Interviewer: The target is a RidA family protein from Alphaproteobacteria.

Target sequence: MIGKRIFSGHPNEEKVGYARAAVVDGWVFLSGTTGFDPDTKQYPPTVEAQCENAFRNLERALKEAGGSLADLVRVLIFCANESDFEKVAPIIRKHCYAARPTNTLVFAKMVAPHMLVEVEATAKLG

Starting antibody Fv, numbered sequentially along each chain: VH: EVQLVESGGGLVQPGGSLRLSCAASGFDIDDAWIHWVRQAPGKGLEWVARIDAFFGFIRYADSVKGRFTISADTSKNTAYLQMNSLRAEDTAVYYCAKAMEGVSPLVFEVWGQGTLVTVSS VL: DIQMTQSPSSLSASVGDRVTITCRASQDLSYNGANLLAWYQQKPGKAPKLLIYWANRLQSGVPSRFSGSGSGTDFTLTISSLQPEDFATYYCQQTLSDTPTFGQGTKVEIK

Co-folded model of the target and the binder:
Amino acid sequence: MIGKRIFSGHPNEEKVGYARAAVVDGWVFLSGTTGFDPDTKQYPPTVEAQCENAFRNLERALKEAGGSLADLVRVLIFCANESDFEKVAPIIRKHCYAARPTNTLVFAKMVAPHMLVEVEATAKLG
Amino acid sequence: EVQLVESGGGLVQPGGSLRLSCAASGFDIDDAWIHWVRQAPGKGLEWVARIDAFFGFIRYADSVKGRFTISADTSKNTAYLQMNSLRAEDTAVYYCAKAMEGVSPLVFEVWGQGTLVTVSS
Amino acid sequence: DIQMTQSPSSLSASVGDRVTITCRASQDLSYNGANLLAWYQQKPGKAPKLLIYWANRLQSGVPSRFSGSGSGTDFTLTISSLQPEDFATYYCQQTLSDTPTFGQGTKVEIK
Repeated sequence: MIGKRIFSGHPNEEKVGYARAAVVDGWVFLSGTTGFDPDTKQYPPTVEAQCENAFRNLERALKEAGGSLADLVRVLIFCANESDFEKVAPIIRKHCYAARPTNTLVFAKMVAPHMLVEVEATAKLG
Repeated sequence: EVQLVESGGGLVQPGGSLRLSCAASGFDIDDAWIHWVRQAPGKGLEWVARIDAFFGFIRYADSVKGRFTISADTSKNTAYLQMNSLRAEDTAVYYCAKAMEGVSPLVFEVWGQGTLVTVSS
Repeated sequence: DIQMTQSPSSLSASVGDRVTITCRASQDLSYNGANLLAWYQQKPGKAPKLLIYWANRLQSGVPSRFSGSGSGTDFTLTISSLQPEDFATYYCQQTLSDTPTFGQGTKVEIK
């Protein structure tokens, strides 16, 4: 096994066999991260609240790896609904502007219909 | 403290024009949705328009499309409502409002005090 | 547009009373496990103030005597023990569609 693995405790990590993040030679590869609220164990209803949570969940994993959102170099963003771009764009800017990572945003169906946004990220520790 | 202050209201003739200002303080309008909501005397609330100042996403109520233009000057931290071809039914107190970040672009968490527009001969 | 109808149009109440105000939407406001409805309070000559969002979530700084309930098309704002500062007009607002609409208002007056 190359590098170190970080786990968030989400049951699917064990069931499906994936990590929250992999740290390899100072690179951090983060799995697609949804708007799940770990405190309530639920998804909030709106794409804005989910997008905020997705970046908070990414930040939590990055802190465990020794980094922060300022270390982002690449994000890939999946949105379920075409009308939601204007709702998430300000939130993406807020969380990404310090690092200015490369960005791809596409519209796609998620694993479940209540999942409105998902963010995959790559960071480089410093 | 987060604040919104409207100005530019007044008396105007039907068919005339007026520009309203919404000056923001305590936050950067680049990071927010700004709305105009109006209230005719003795009546309820009617949403008019919204803008995301940084990205330029804009929506209008059908009652004002083609006559009103919402805009923002981020260097002055101010949003504007240009009102053209004014009608008597546009008479109202005009509020600007800030949406609740991270919740919805349509939930209004902060409101200004309003500015009165009267359209009368 | 989604029509919002409030009831009653006005009511008279005393300090300490339990007050309920209803709001009906012309369409189901449920979305992704929540109901996209907000409540506002407006005092004479003042701007509206946000009380509740997503039908039952209390805005920060709003007293706990305010609560919201309901689902689908039928919603209720409850004030458990009316205080002198609560005499105002209350508006519901749907936040589901891109064109937000408000109820006509319910005026709560001193008996």

All structures and outcomes here are computed predictions, not measurements.

The first round puts tyrosine in place of heavy-chain Asp52, asparagine in place of heavy-chain Phe55 and lysine in place of light-chain Tyr31. What happens?

Designer: The combination is predicted to be severely damaging, and no reliable complex emerges. Phe55, in CDR-H2, lies against target Ala89, Pro90 and Arg93, while Tyr31, in CDR-L1, covers target Pro45 and Leu116. Asp52 only grazes target Pro90. Losing two aromatic contacts may explain the result, but no single replacement can be blamed.

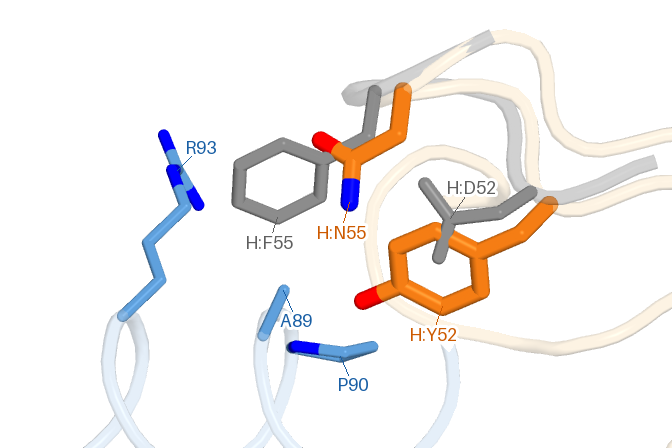
Heavy-chain Phe55 to asparagine and Asp52 to tyrosine near target Ala89, Pro90 and Arg93, with old side chains gray, new ones orange and target residues blue. In every panel, a dashed line is a polar contact in that particular model; the description keeps to bonds found in a majority of the models.

Interviewer: What about threonine in place of heavy-chain Asp31, with leucine in place of light-chain Asn32 and valine in place of light-chain Ala34?

Designer: These are predicted to diminish binding sharply, leaving the pose uncertain. In the reference, still our starting design, Asp31 forms a salt bridge with target Arg93, Ala34 touches target Pro45, and Asn32 hydrogen-bonds to the target backbone at Pro45 and His114. Leucine's side chain cannot make such bonds, which may contribute.

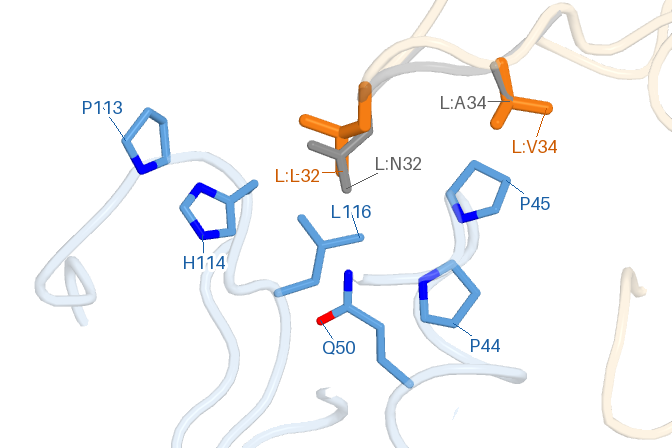
Light-chain Asn32 to leucine and Ala34 to valine near target Pro45, His114 and Leu116.

Interviewer: Next come isoleucine in place of heavy-chain Phe54 and glutamine in place of both light-chain Ala34 and Asp98.

Designer: The set is predicted to be highly damaging. Phe54 rests against target Arg93, and isoleucine has no flat ring to offer it. Glutamine might also crowd target Pro45 where alanine fits, while Asp98 has only a marginal contact with target Lys87 to lose. Without a dependable pose, these remain guesses.

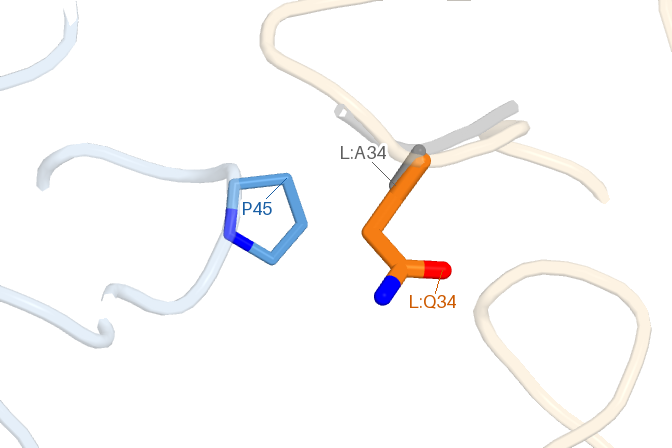
Light-chain Ala34 to glutamine beside target Pro45.

Interviewer: And leucine in place of heavy-chain Phe54, threonine in place of heavy-chain Ser104 and glutamine in place of light-chain Asn32?

Designer: Together they are predicted to diminish binding greatly, with no trustworthy complex. The ring beside target Arg93 goes again, the amide at position 32 moves outward by one carbon, and Ser104, which skims target Glu48, gains a branch. Their effects cannot be separated.

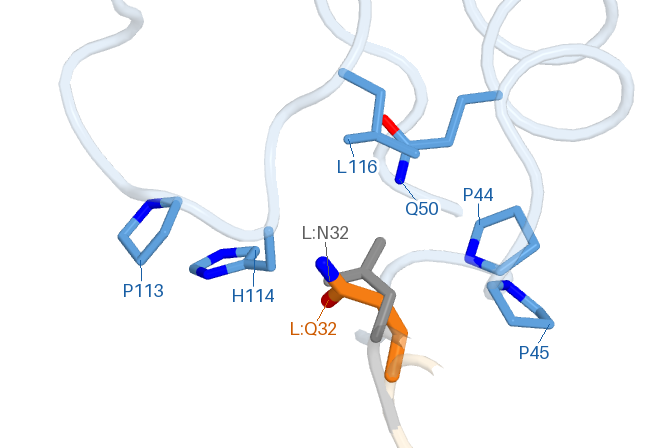
Light-chain Asn32 to glutamine near target Pro45 and His114.

Interviewer: How does glycine in place of heavy-chain Asp31 fare alone?

Designer: It is predicted to be advantageous, and this becomes the reference. The salt bridge from this CDR-H1 position to target Arg93 disappears, and glycine makes no consistent contact, so the contacts don't explain the gain.

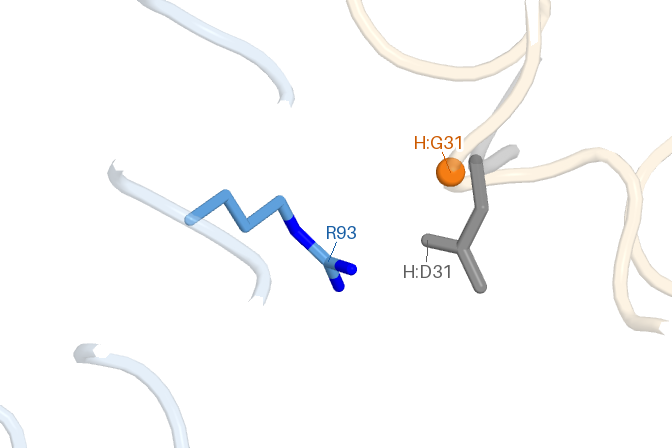
Heavy-chain Asp31 to glycine near target Arg93.

Interviewer: Now take valine in place of heavy-chain Phe55, glutamate in place of light-chain Asn32 and glycine in place of light-chain Asp98.

Designer: That is predicted to be very damaging, and the binder has no settled placement. Removing Asp98 should ease repulsion from target Glu86, but any benefit could be outweighed by shrinking Phe55 over target Ala89 and Pro90, or by losing Asn32's hydrogen bonds.

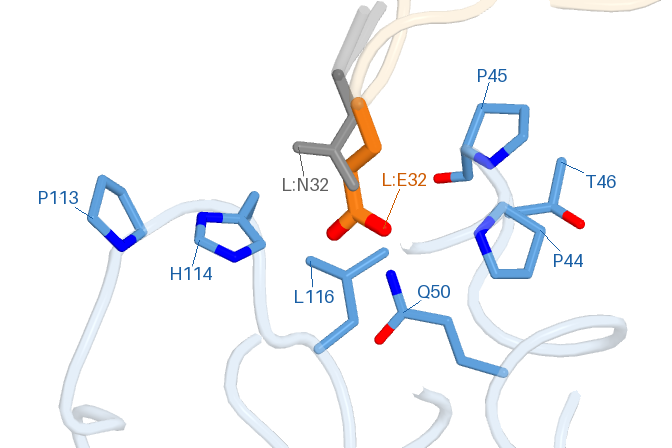
Light-chain Asn32 to glutamate, overlaid on the reference pose near target Pro45 and His114.

Interviewer: What does tyrosine in place of heavy-chain Phe54 do?

Designer: It is predicted to be tolerated, so the reference stays. Either ring lies against target Arg93. Aromatic faces suit arginine's flat, charged group, and the extra hydroxyl seems to add little.

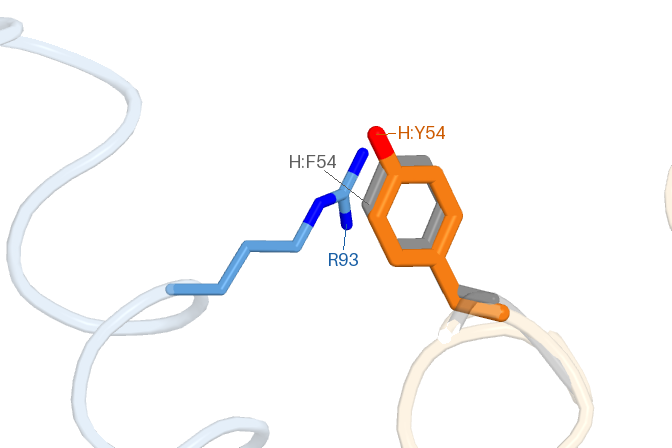
Heavy-chain Phe54 to tyrosine beside target Arg93.

Interviewer: And glutamate in place of light-chain Asp98?

Designer: This too is predicted to be tolerated, and is not kept. The longer CDR-L3 side chain reaches target Lys87 for a salt bridge but remains close to target Glu86. Attraction and repulsion may roughly cancel.

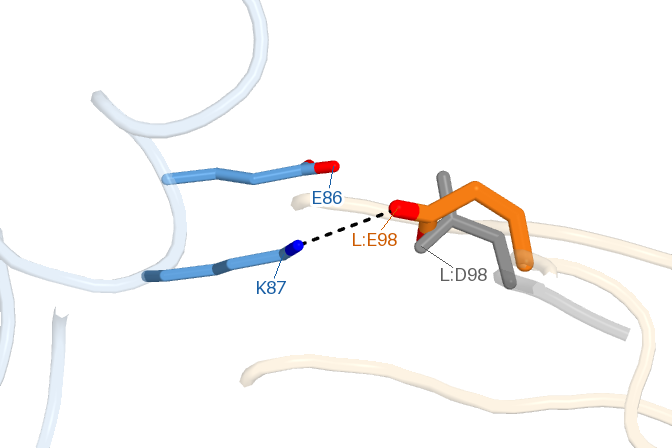
Light-chain Asp98 to glutamate near target Glu86 and Lys87.

Interviewer: What about aspartate in place of light-chain Asn32?

Designer: That alone is predicted to diminish binding drastically, with no credible pose left. Aspartate has nearly asparagine's shape, but it is charged and cannot donate hydrogen bonds. I infer that the target backbone at Pro45 and His114 needs a neutral, precisely placed donor. That fits the rounds containing leucine, glutamate and the longer glutamine, although each carried other replacements.

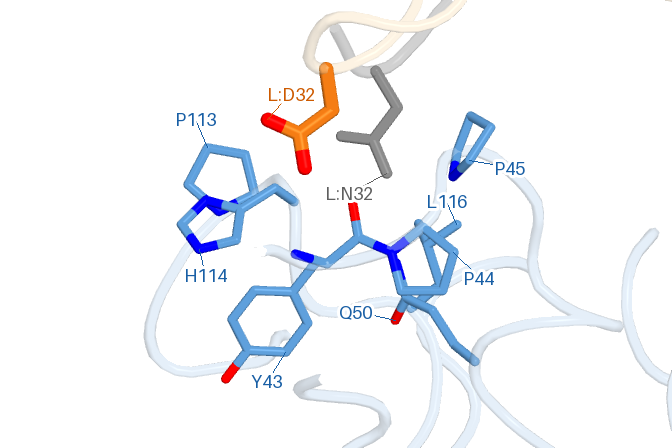
Light-chain Asn32 to aspartate near target Pro45, His114 and Leu116.

Interviewer: Next is methionine in place of heavy-chain Ser104.

Designer: It is predicted to be strongly damaging, and again the complex is unresolved. Serine's slight contact with target Glu48 doesn't account for so large a loss. Perhaps a long, nonpolar side chain disturbs how CDR-H3 sits.

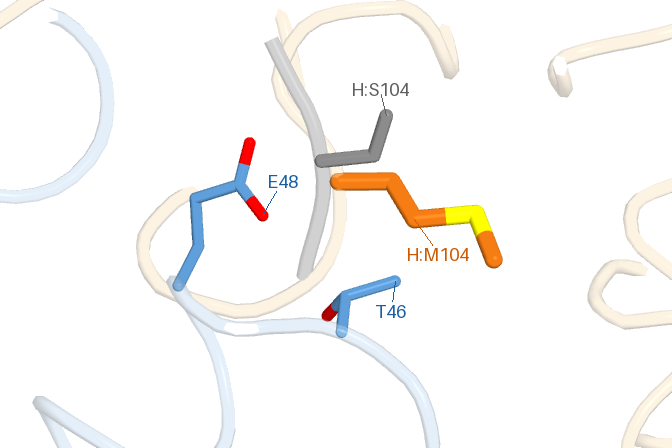
Heavy-chain Ser104 to methionine near target Thr46 and Glu48.

Interviewer: Suppose we combine tyrosine in place of heavy-chain Phe54, glycine in place of light-chain Ala34 and glutamate in place of light-chain Asp98?

Designer: The trio is predicted to boost binding, and all three enter the reference. Tyr54 stays against target Arg93, and Glu98 pairs with target Lys87. Gly34 hardly reaches target Pro45, but light-chain Tyr31 gains contact there and Asn32 gains target Leu116, while heavy-chain Arg50 loses its salt bridge to target Glu86. Glycine may let CDR-L1 settle closer, though it is never tested alone and the gain could need the combination.

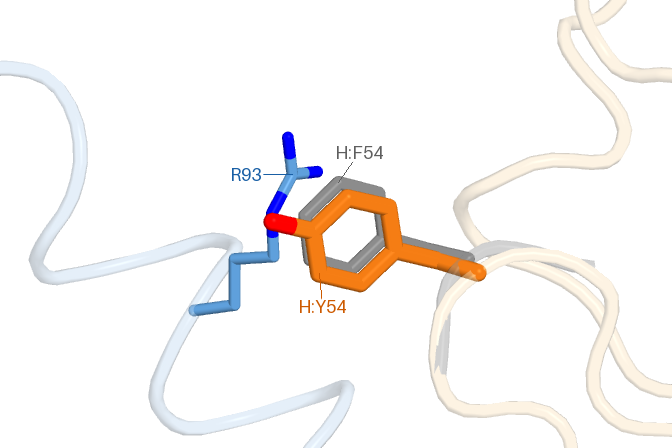
Heavy-chain Phe54 to tyrosine next to target Arg93.

Interviewer: How about aspartate in place of heavy-chain Ser104?

Designer: It is predicted to be tolerated, leaving the reference unchanged. Where serine brushes target Glu48, aspartate sits against target Thr46, but heavy-chain Trp33 loses contact with target Glu86. A short polar side chain seems acceptable here.

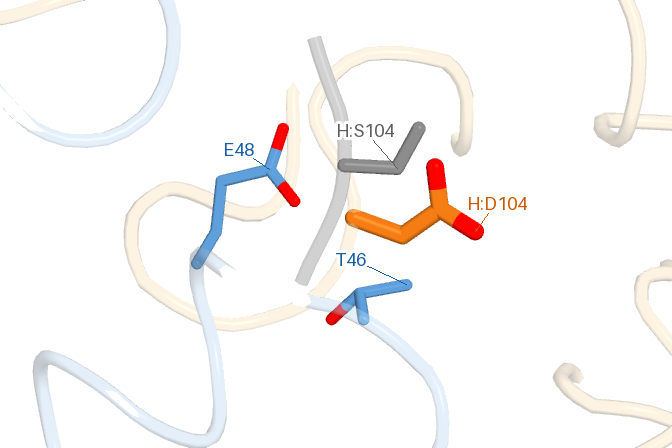
Heavy-chain Ser104 to aspartate near target Thr46 and Glu48.

Interviewer: And leucine in place of heavy-chain Pro105?

Designer: This is predicted to boost binding substantially, and it joins the reference. Proline touches target Glu48 and Lys87. Leucine keeps the Lys87 contact and adds a hydrogen bond from its backbone to Glu48, while heavy-chain Arg50 regains its salt bridge with target Glu86. Proline lacks a backbone NH, so supplying that donor is a plausible reason for the gain.

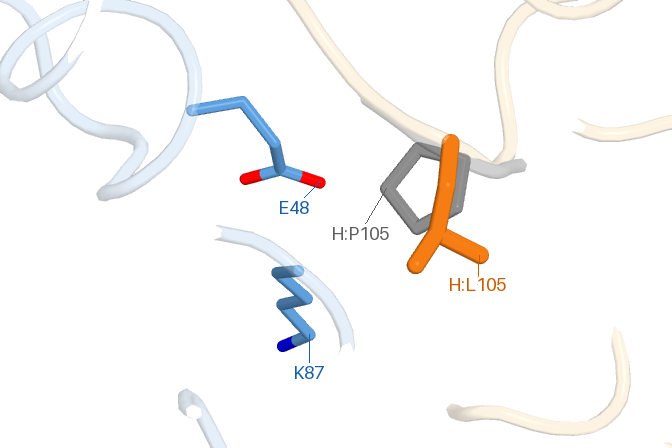
Heavy-chain Pro105 to leucine near target Glu48 and Lys87.

Interviewer: What happens with aspartate back in place of heavy-chain Gly31?

Designer: The reversal is predicted to be tolerated, and glycine stays. A faint contact with target Pro90 gives way to the original salt bridge with target Arg93. Neighbouring heavy-chain Asp30 already pairs with that arginine in the reference, so another acid may be redundant. Glycine's earlier advantage apparently depends on the rest of the design.

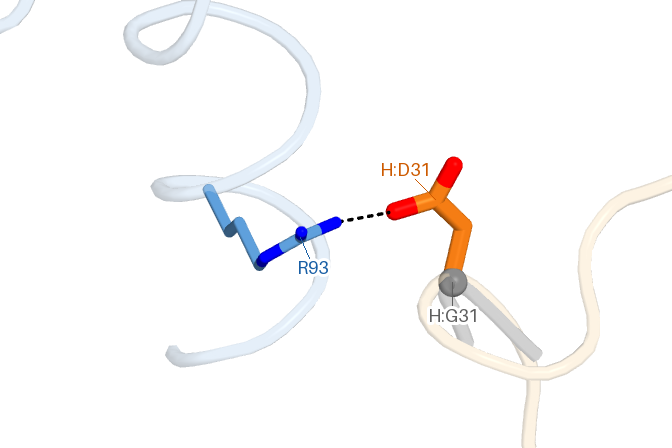
Heavy-chain Gly31 to aspartate near target Arg93.

Interviewer: What about tyrosine in place of heavy-chain Asp52, by itself?

Designer: It is predicted to be tolerated, and is not adopted. Tyrosine makes fuller contact with target Pro90, and heavy-chain Phe57 picks up target Ala89. However, heavy-chain Asp30 and Arg50 lose their salt bridges to target Arg93 and Glu86, which looks like an even trade. This casts suspicion on the first round's other replacements, though the reference has since changed.

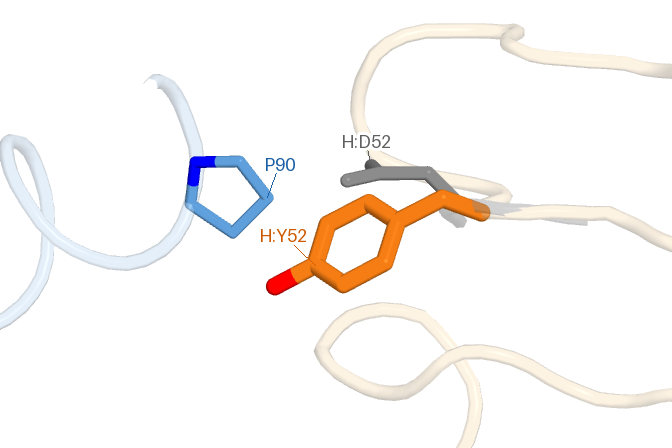
Heavy-chain Asp52 to tyrosine beside target Pro90.

Interviewer: And asparagine in place of heavy-chain Leu106?

Designer: Predicted binding is essentially unchanged, and the reference holds. Neither residue engages the target consistently, which probably explains why polarity matters little at this CDR-H3 position.

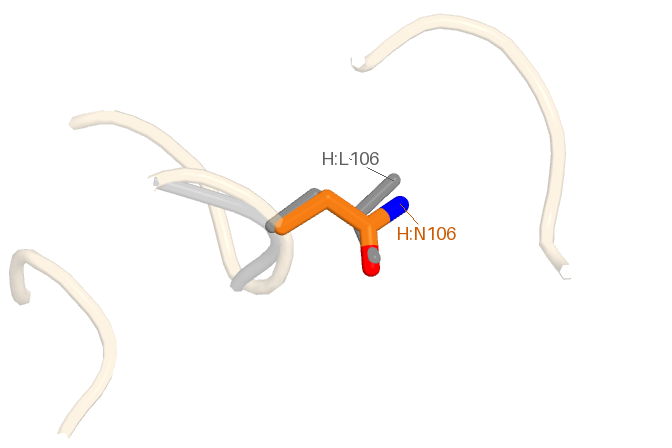
Heavy-chain Leu106 to asparagine, with no target residue close enough to draw.

Interviewer: What does phenylalanine in place of heavy-chain Ser104 do?

Designer: It is predicted to be damaging, so serine remains. The ring meets target Thr46, but heavy-chain Asp30 loses its salt bridge to target Arg93. Aspartate reaches the same threonine without a penalty, so with methionine's result in mind, I suspect nonpolar bulk here shifts the binder unfavorably.

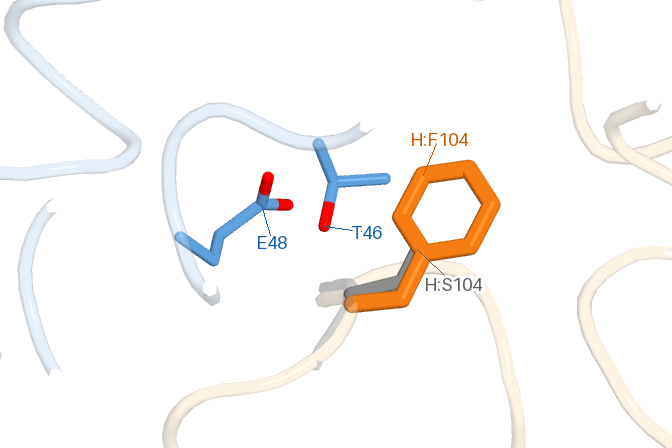
Heavy-chain Ser104 to phenylalanine near target Thr46 and Glu48.

Interviewer: Which design comes out best overall?

Designer: The one with heavy-chain Gly31, Tyr54 and Leu105 and light-chain Gly34 and Glu98. It is predicted to bind far better than the start, with a confidently modelled interface.

Its sequence is: VH: EVQLVESGGGLVQPGGSLRLSCAASGFDIDGAWIHWVRQAPGKGLEWVARIDAYFGFIRYADSVKGRFTISADTSKNTAYLQMNSLRAEDTAVYYCAKAMEGVSLLVFEVWGQGTLVTVSS VL: DIQMTQSPSSLSASVGDRVTITCRASQDLSYNGGNLLAWYQQKPGKAPKLLIYWANRLQSGVPSRFSGSGSGTDFTLTISSLQPEDFATYYCQQTLSETPTFGQGTKVEIK

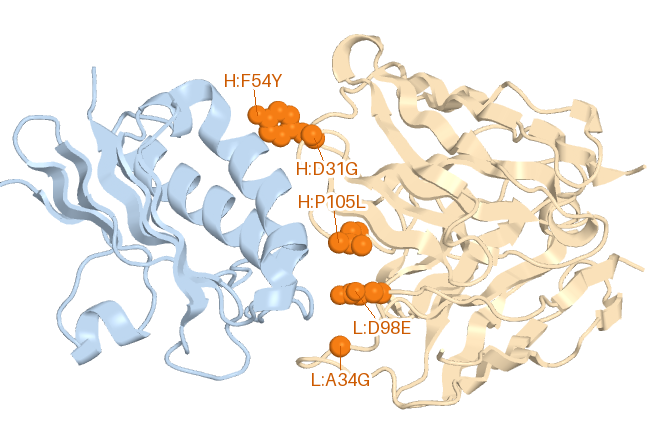
The whole final complex, with the target pale blue, the binder pale orange and side chains that differ from the start as orange spheres.

Interviewer: So what does this target want from a binder?

Designer: The predictions favor aromatic cover on two patches. Heavy-chain Trp33, Tyr54, Phe55 and Phe57 meet the target's helical surface from Phe85 to Arg93, flanked by salt bridges from heavy-chain Asp30 to target Arg93 and heavy-chain Arg50 to target Glu86. Light-chain Tyr31, Leu36 and Trp54 gather around target Pro45, where light-chain Asn32 hydrogen-bonds to the backbone of Pro45 and His114.

They also favor backbone hydrogen bonds from heavy-chain Val103 and Leu105 to target Thr46 and Glu48, with leucine preferred over proline at 105. Heavy-chain 104 does best short and polar, and light-chain 34 appears to suit a very small residue. Extra salt bridges bring no clear gain alone, and light-chain Glu98 ends up near the like charge of target Glu86 without its Lys87 pairing.

The predictions argue against replacing light-chain Asn32 or putting nonpolar bulk at heavy-chain 104. They also discourage removing the rings at heavy-chain 54 and 55, although that evidence comes only from combined replacements.